Mutating an antibody Fv against a TIGR02391 family protein

The target was a TIGR02391 family protein with this sequence: MNWEELHPKVRQLAEERFNNNFYADAISMTLREVNSIVKAEILRLTGTEYDGINLMRQAFGFQYNNGNLERNARILFVPDLTTESRRNIQDGYRNIFVGAMSAIRNPKAHENMNPDESKTRHLLQLSSLLFIKLEEAGLQIPVE

Its site combined a helical surface with neighbouring loops. The binder, an antibody Fv, started as: VH: QVQLLESGAELARPGASVKLSCKASGYTSTSNSAQWVRQRPGQGLEWIGAIDLLNGETRYSQKFKGKATLTADTSSSTASMQLSSLASEDSAVYYCARVEVGGEYWGQGTSVTVSS VL: DIQMTQSPSSLSASLGGKVTITCKANQDIGKLLAWYQHKPGKGPRLLIYYSSYLESGISSRFSGSGSGRDYSFSISNLEPEDAATYYCLQLKTDPRTFGGGTKLEIK

The predicted pose of the binder on its target:
Amino acid sequence: MNWEELHPKVRQLAEERFNNNFYADAISMTLREVNSIVKAEILRLTGTEYDGINLMRQAFGFQYNNGNLERNARILFVPDLTTESRRNIQDGYRNIFVGAMSAIRNPKAHENMNPDESKTRHLLQLSSLLFIKLEEAGLQIPVE
Amino acid sequence: QVQLLESGAELARPGASVKLSCKASGYTSTSNSAQWVRQRPGQGLEWIGAIDLLNGETRYSQKFKGKATLTADTSSSTASMQLSSLASEDSAVYYCARVEVGGEYWGQGTSVTVSS
Amino acid sequence: DIQMTQSPSSLSASLGGKVTITCKANQDIGKLLAWYQHKPGKGPRLLIYYSSYLESGISSRFSGSGSGRDYSFSISNLEPEDAATYYCLQLKTDPRTFGGGTKLEIK
């Protein structure tokens, strides 16, 4: 595993677990942290606590109808939603975050997960991308 | 660079109303909410409420329901708080904050003095 | 409402020293806690959020920790400009509630 190529937060959460072959736990810890960071930010912004799939929809979703942006996203991955390309990018990343929560972070999915080392490296790379996108959107990802 | 321009100090009679404002300037970033806090003389900070700038929803501490009314005008980047039926216990410094992704900006405070 | 018990209410310390302030919630607030600095004539300043995350532009001399109901805030290598009143704020439920504050004097 080349930890220096991943977001430092992934290394902080996963390196020891990975090196001790606790692969499912390593993946779960990174995605729980993604969820916690987004949850705290949305609660700070809106006063409402969401979790998992619904949290990611609330954080990154928007509504665009008939040439009008009726509801902006709370957390943007693009400068604004004025072009179709930007709207597609925003919605695409919303779907990636939603998918990560439903398919990977979910406690039942974690409990039934038995990834080998290779699959774990791919999933930690996905977690790394999620942290990178949150930083690009303006969230702070502190590393101890 | 965001700056918050707050309305000036207020001197009011009991029973009157005042409207405090908090205008963001310096760039066009989208704020998510505005919050209001006060400090009475010799007391700590108290949270009054917040207004969601994307959907207009307001939240209030129960203590301030009926006392404070929060509004916002996104076209002028101005959040406002009206304080009604003023009494001496409403004398305080009132602060606004604009809350954005990854940060928040606070005003320097607006003094409200209620005297008979 | 969630009650925040902040200790101590006042504190005096020497330059270069370290101080620790605590806040205890009357129920689990899930690390949804912030620390603010407040000086007379200025607006509150966010230092720490989510219990331990340092706000951008804030010195690493400030730190926070805690979970559940019990939270701590520390300032190391005290400087004269650290003289202020410090507040915790819980964000778990409305109304958001501050601790009673800690007035820090530098002697």

Every structure and effect reported here came from a computer model's assessment of the interface, not from measurement. Binder residues are labelled heavy or light and numbered sequentially along each chain. Each trial mutated the best design so far, called the reference, and was compared with it.

Trial 1 made heavy T30→P in CDR-H1, where threonine had grazed target N72. The predicted call was no real change in binding, and the reference stayed. Proline rested against target L76 and heavy S31 met target R74, but heavy N32 lost its hold on target L45 and R74, perhaps an even trade.

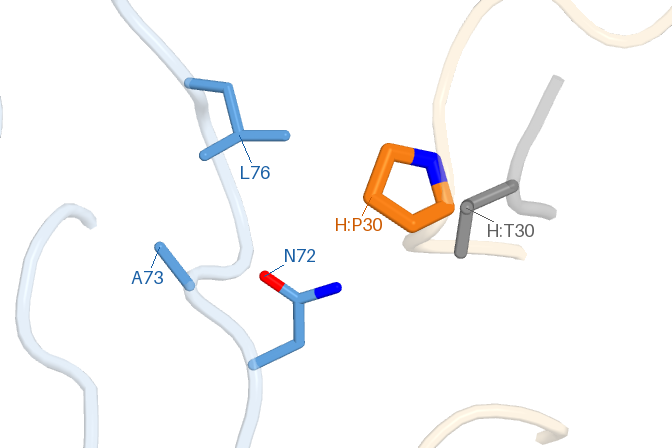
Heavy T30→P is shown with target N72, A73 and L76, the old side chain gray, the new one orange and the target blue. The close-ups each come from a single predicted structure, whose polar contacts are dashed; some don't hold up in repeat predictions, and the text doesn't count them.

Trial 2 combined heavy N32→S, S33→T and N55→D with light E55→M. Heavy N32 had touched target L45 and hydrogen-bonded to target R74, heavy S33 had bonded to the target L45 backbone, and heavy N55 had brushed target R74. Light E55 had no stable partner. After these mutations, the binder was predicted to bind tighter, and it became the reference. Heavy D55 formed a salt bridge with target R74, against which heavy S31 also settled. Heavy T33 kept the backbone bond, heavy S32 disengaged, and light M55 skimmed target Q140. The added charge pair plausibly helped, though no mutation was tested alone.

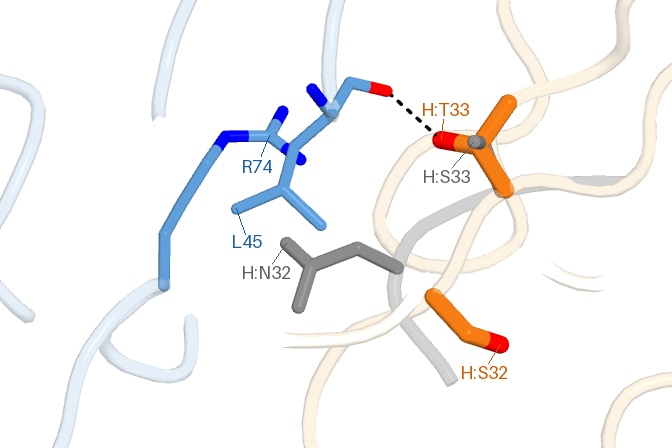
Heavy N32→S and S33→T are shown with target L45 and R74.

Trial 3 made heavy T33→P and R59→W, replacing residues hydrogen-bonded to the backbone of target L45 and T46, respectively. The pair appeared to impair predicted binding greatly and was dropped. Proline only leaned on target L45, tryptophan hardly reached target T46, and the heavy D55 salt bridge vanished. Losing the backbone bonds may have unsettled this side of the interface.

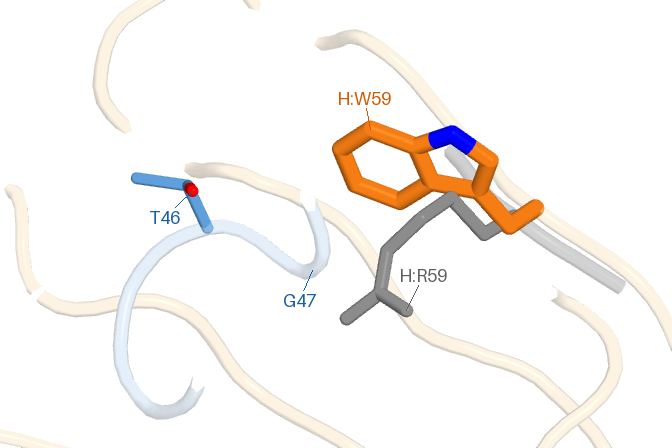
Heavy R59→W is shown with target T46 and G47.

Trial 4 made heavy D52→H, R59→H, V101→L and E104→Q. The acids had paired with target R74 and R44, respectively, the arginine had bonded to the target T46 backbone, and the valine had nestled against target I75, G138 and L139. Of the two designs, the better predicted binder was by far the reference, which stayed. The variant could not be placed reliably, so its contacts explained nothing, although removing acids opposite target arginines was a plausible cause.

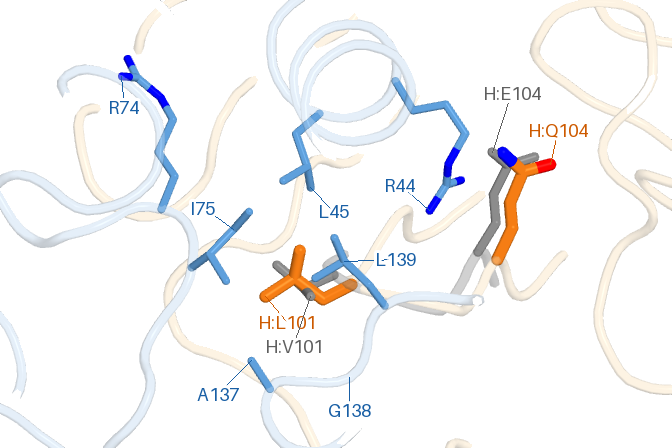
Heavy V101→L and E104→Q are shown with target residues including R44, I75 and L139.

Trial 5 made heavy V101→K alone, changing the CDR-H3 residue that lay against target I75, G138 and L139. Following this mutation, the binder was predicted to bind much more weakly, so valine remained. Lysine retained only target I75, and hydrogen bonds to target Q140 and S36 disappeared elsewhere. This largely nonpolar patch probably accommodated a long, charged side chain poorly.

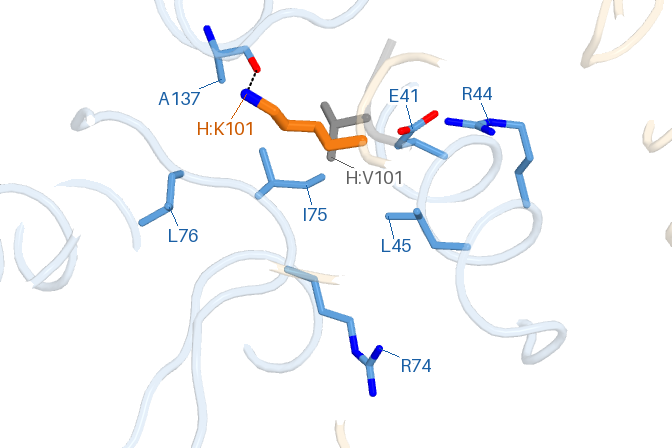
Heavy V101→K is shown with target residues including E41, L45 and I75.

Trial 6 paired heavy V101→I, at that same patch, with light Y53→R, where tyrosine had hydrogen-bonded to target E33 and contacted target I37 and P142. The computed outcome was no real change in binding, and neither was kept. Isoleucine additionally reached target L45, while arginine made a salt bridge with target E33 and bonded to target S36. New polar contacts may only have repaid the cost of shedding water.

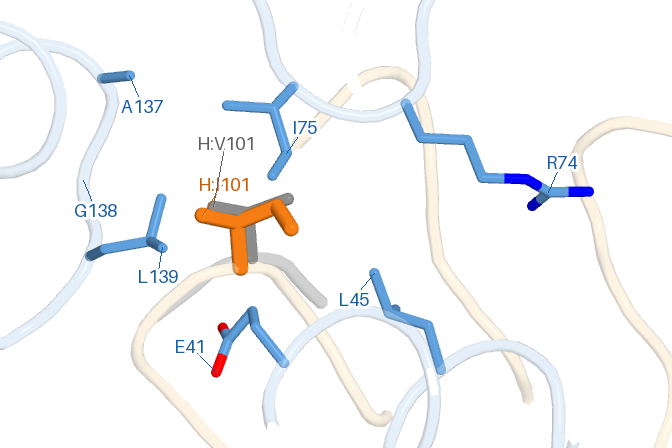
Heavy V101→I is shown with target residues including L45, I75 and L139.

Trial 7 combined heavy V101→I, again at the nonpolar patch, with heavy E57→R, where glutamate had lacked a lasting contact. The predicted call was enhanced binding, making this the reference. Arginine hydrogen-bonded to the target T46 backbone, isoleucine lay against target I75 and L139, and heavy T33 gained packing with target L45. Since isoleucine had brought no gain in trial 6, arginine seemed the likelier contributor, but neither was isolated.

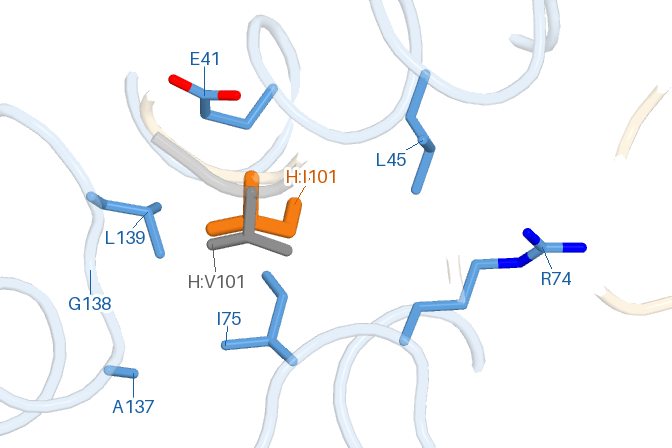
Heavy V101→I is shown with target residues including I75, G138 and L139.

Trial 8 made heavy D52→I in CDR-H2, where aspartate had formed a salt bridge with target R74. The mutation appeared to impair modelled binding and was discarded. Isoleucine touched target T46, but heavy D55 also lost its bridge, and heavy L54 left target N72 and R74. The aspartate probably helped hold this loop and the target arginine together.

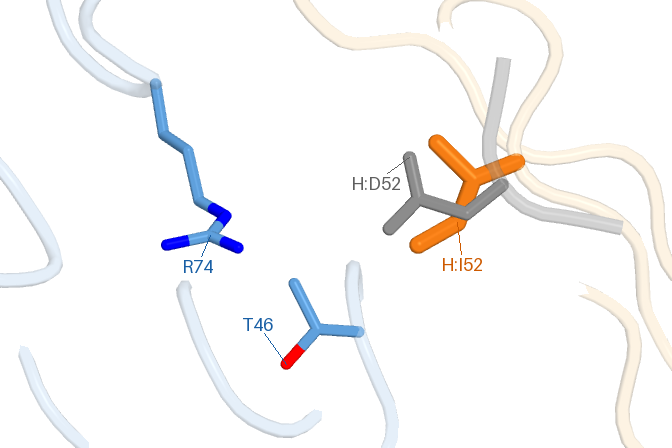
Heavy D52→I is shown with target T46 and R74.

Trial 9 combined heavy D52→L, R57→L and I101→L with light Y50→W. On the target, the old residues had engaged, in order, R74, the T46 backbone, I75 with L139, and S36 with A40. After these mutations, the binder was expected to bind far more loosely, so the reference stood. Heavy L52 and L57 lost the polar links, whereas heavy L101 kept its packing and light W50 added target I37. Nonpolar bulk apparently could not replace those links, though the blame could not be apportioned.

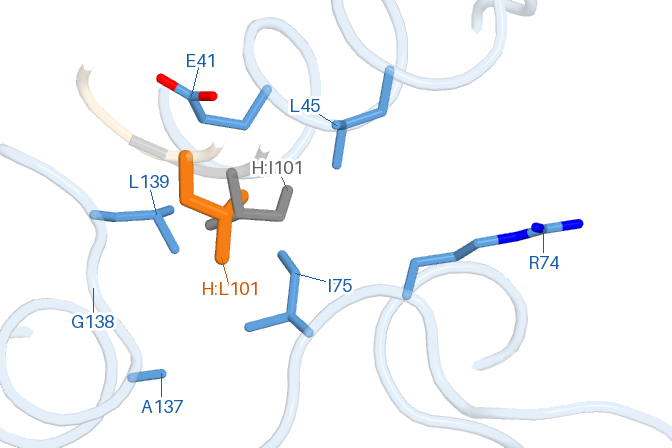
Heavy I101→L is shown with target residues including I75 and L139.

Trial 10 made heavy T58→I at a CDR-H2 position with no persistent target contact. It appeared to have no effect on predicted binding and was not kept. Isoleucine found no partner either, which probably explained the indifference.

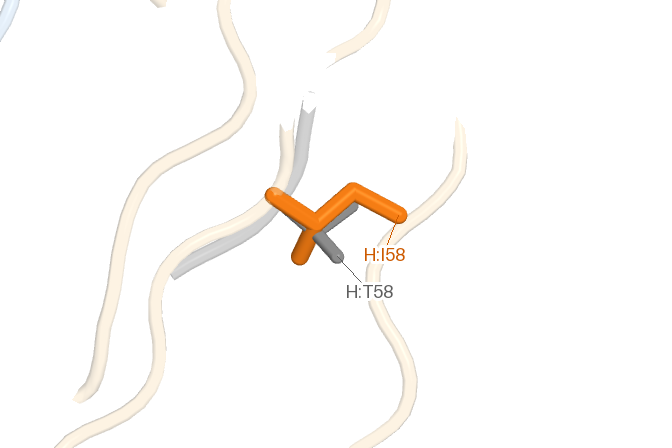
Heavy T58→I is shown, with no target residue near enough to draw.

Trial 11 made light L32→R and R96→G. The leucine had touched target L43, and the arginine had bonded to the backbone of target L43 and R44. Of the reference and the variant, neither was the better predicted binder, and the reference stayed. Light R32 kept the packing and formed a salt bridge with target E49, possibly offsetting the contacts lost at light positions 96 and 91.

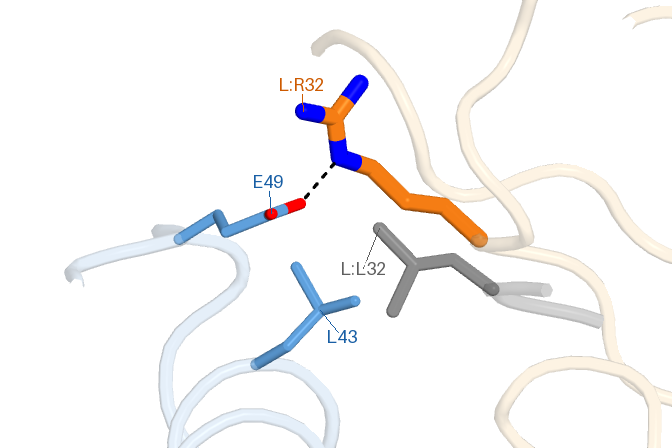
Light L32→R is shown with target L43 and E49.

Trial 12 made heavy E100→W, where glutamate had hydrogen-bonded to target R44 through its own backbone. Following this mutation, the binder was expected to bind about as strongly as before, and glutamate remained. Tryptophan made the same bond, suggesting that the main chain mattered more here than the side chain.

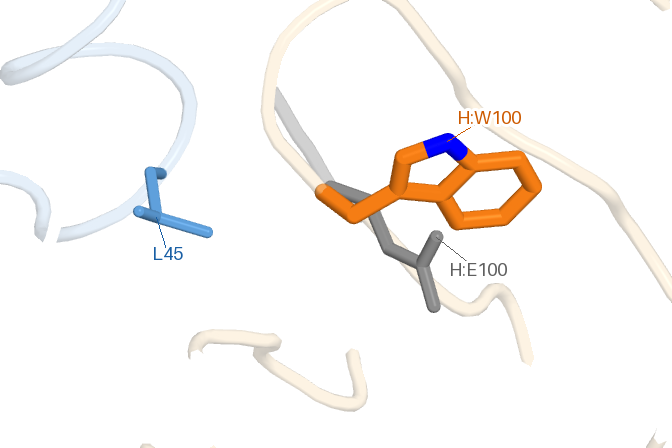
Heavy E100→W is shown with target L45.

Trial 13 made light L32→A in CDR-L1, where leucine had rested on target L43. The outcome was a predicted gain in binding, and the variant became the reference. Alanine scarcely reached that residue, but light Y53 gained packing with target A40 and light S56 with target Q140. The smaller side chain may have let the light chain settle differently, though the contacts did not establish this.

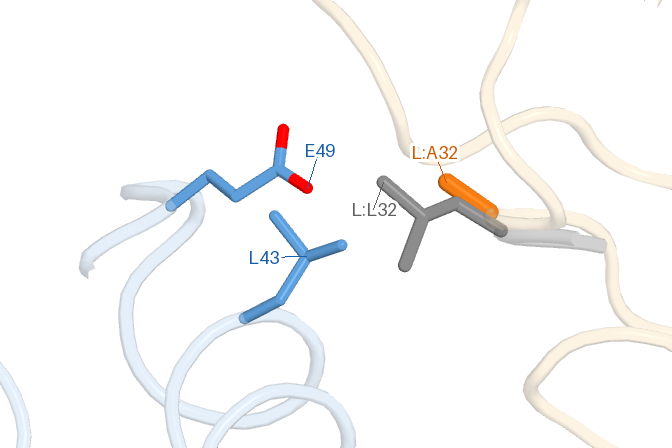
Light L32→A is shown with target L43 and E49.

Trial 14 paired heavy S31→D with light L54→Y. The serine had lain against target R74, and the leucine had grazed target Q140. The predicted call was unchanged binding, so neither was kept. Aspartate added a salt bridge to target R74, while tyrosine remained peripheral. With heavy D52 and D55 already paired to that arginine, another acid perhaps offered little.

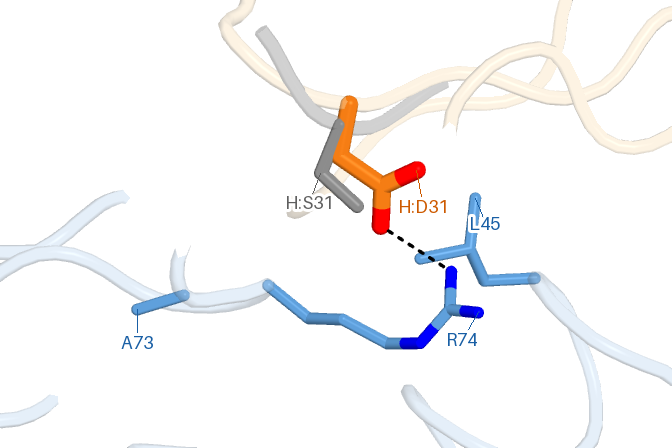
Heavy S31→D is shown with target L45, A73 and R74.

The best design came from trial 13 and was predicted to bind far better than the start. It carried heavy N32→S, S33→T, N55→D, E57→R and V101→I, plus light L32→A and E55→M: VH: QVQLLESGAELARPGASVKLSCKASGYTSTSSTAQWVRQRPGQGLEWIGAIDLLDGRTRYSQKFKGKATLTADTSSSTASMQLSSLASEDSAVYYCARVEIGGEYWGQGTSVTVSS VL: DIQMTQSPSSLSASLGGKVTITCKANQDIGKALAWYQHKPGKGPRLLIYYSSYLMSGISSRFSGSGSGRDYSFSISNLEPEDAATYYCLQLKTDPRTFGGGTKLEIK

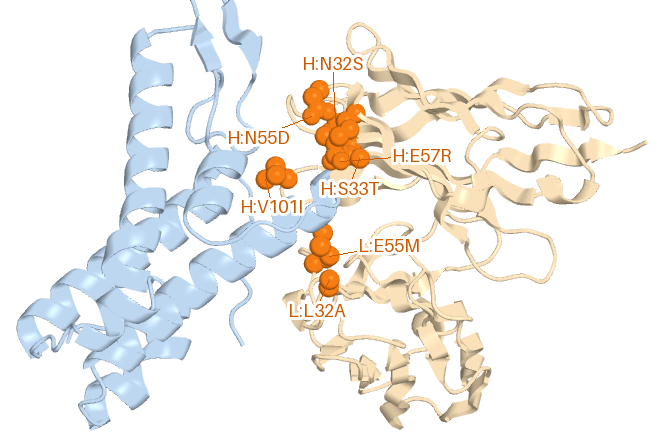
The final complex is shown with the target pale blue, the binder pale orange and the mutated side chains as orange spheres.

The predictions favored acids at heavy 52 and 55 facing target R74, and valine or isoleucine at heavy 101 against target I75 and L139. They also favored designs that hydrogen-bonded to the target backbone at L45 and T46, here through heavy T33 and R57, and a small residue at light 32. In the best design, heavy E104 and the CDR-H3 backbone held target R44, light Y49, Y50 and Y53 covered the helix around target A40, and light K92 paired with target E49.

The clearest things to avoid were lysine at heavy 101 and a nonpolar replacement for heavy D52. Combinations that stripped polar contacts from the heavy chain without adding others also fared badly, and extra salt bridges did not reliably improve predicted binding.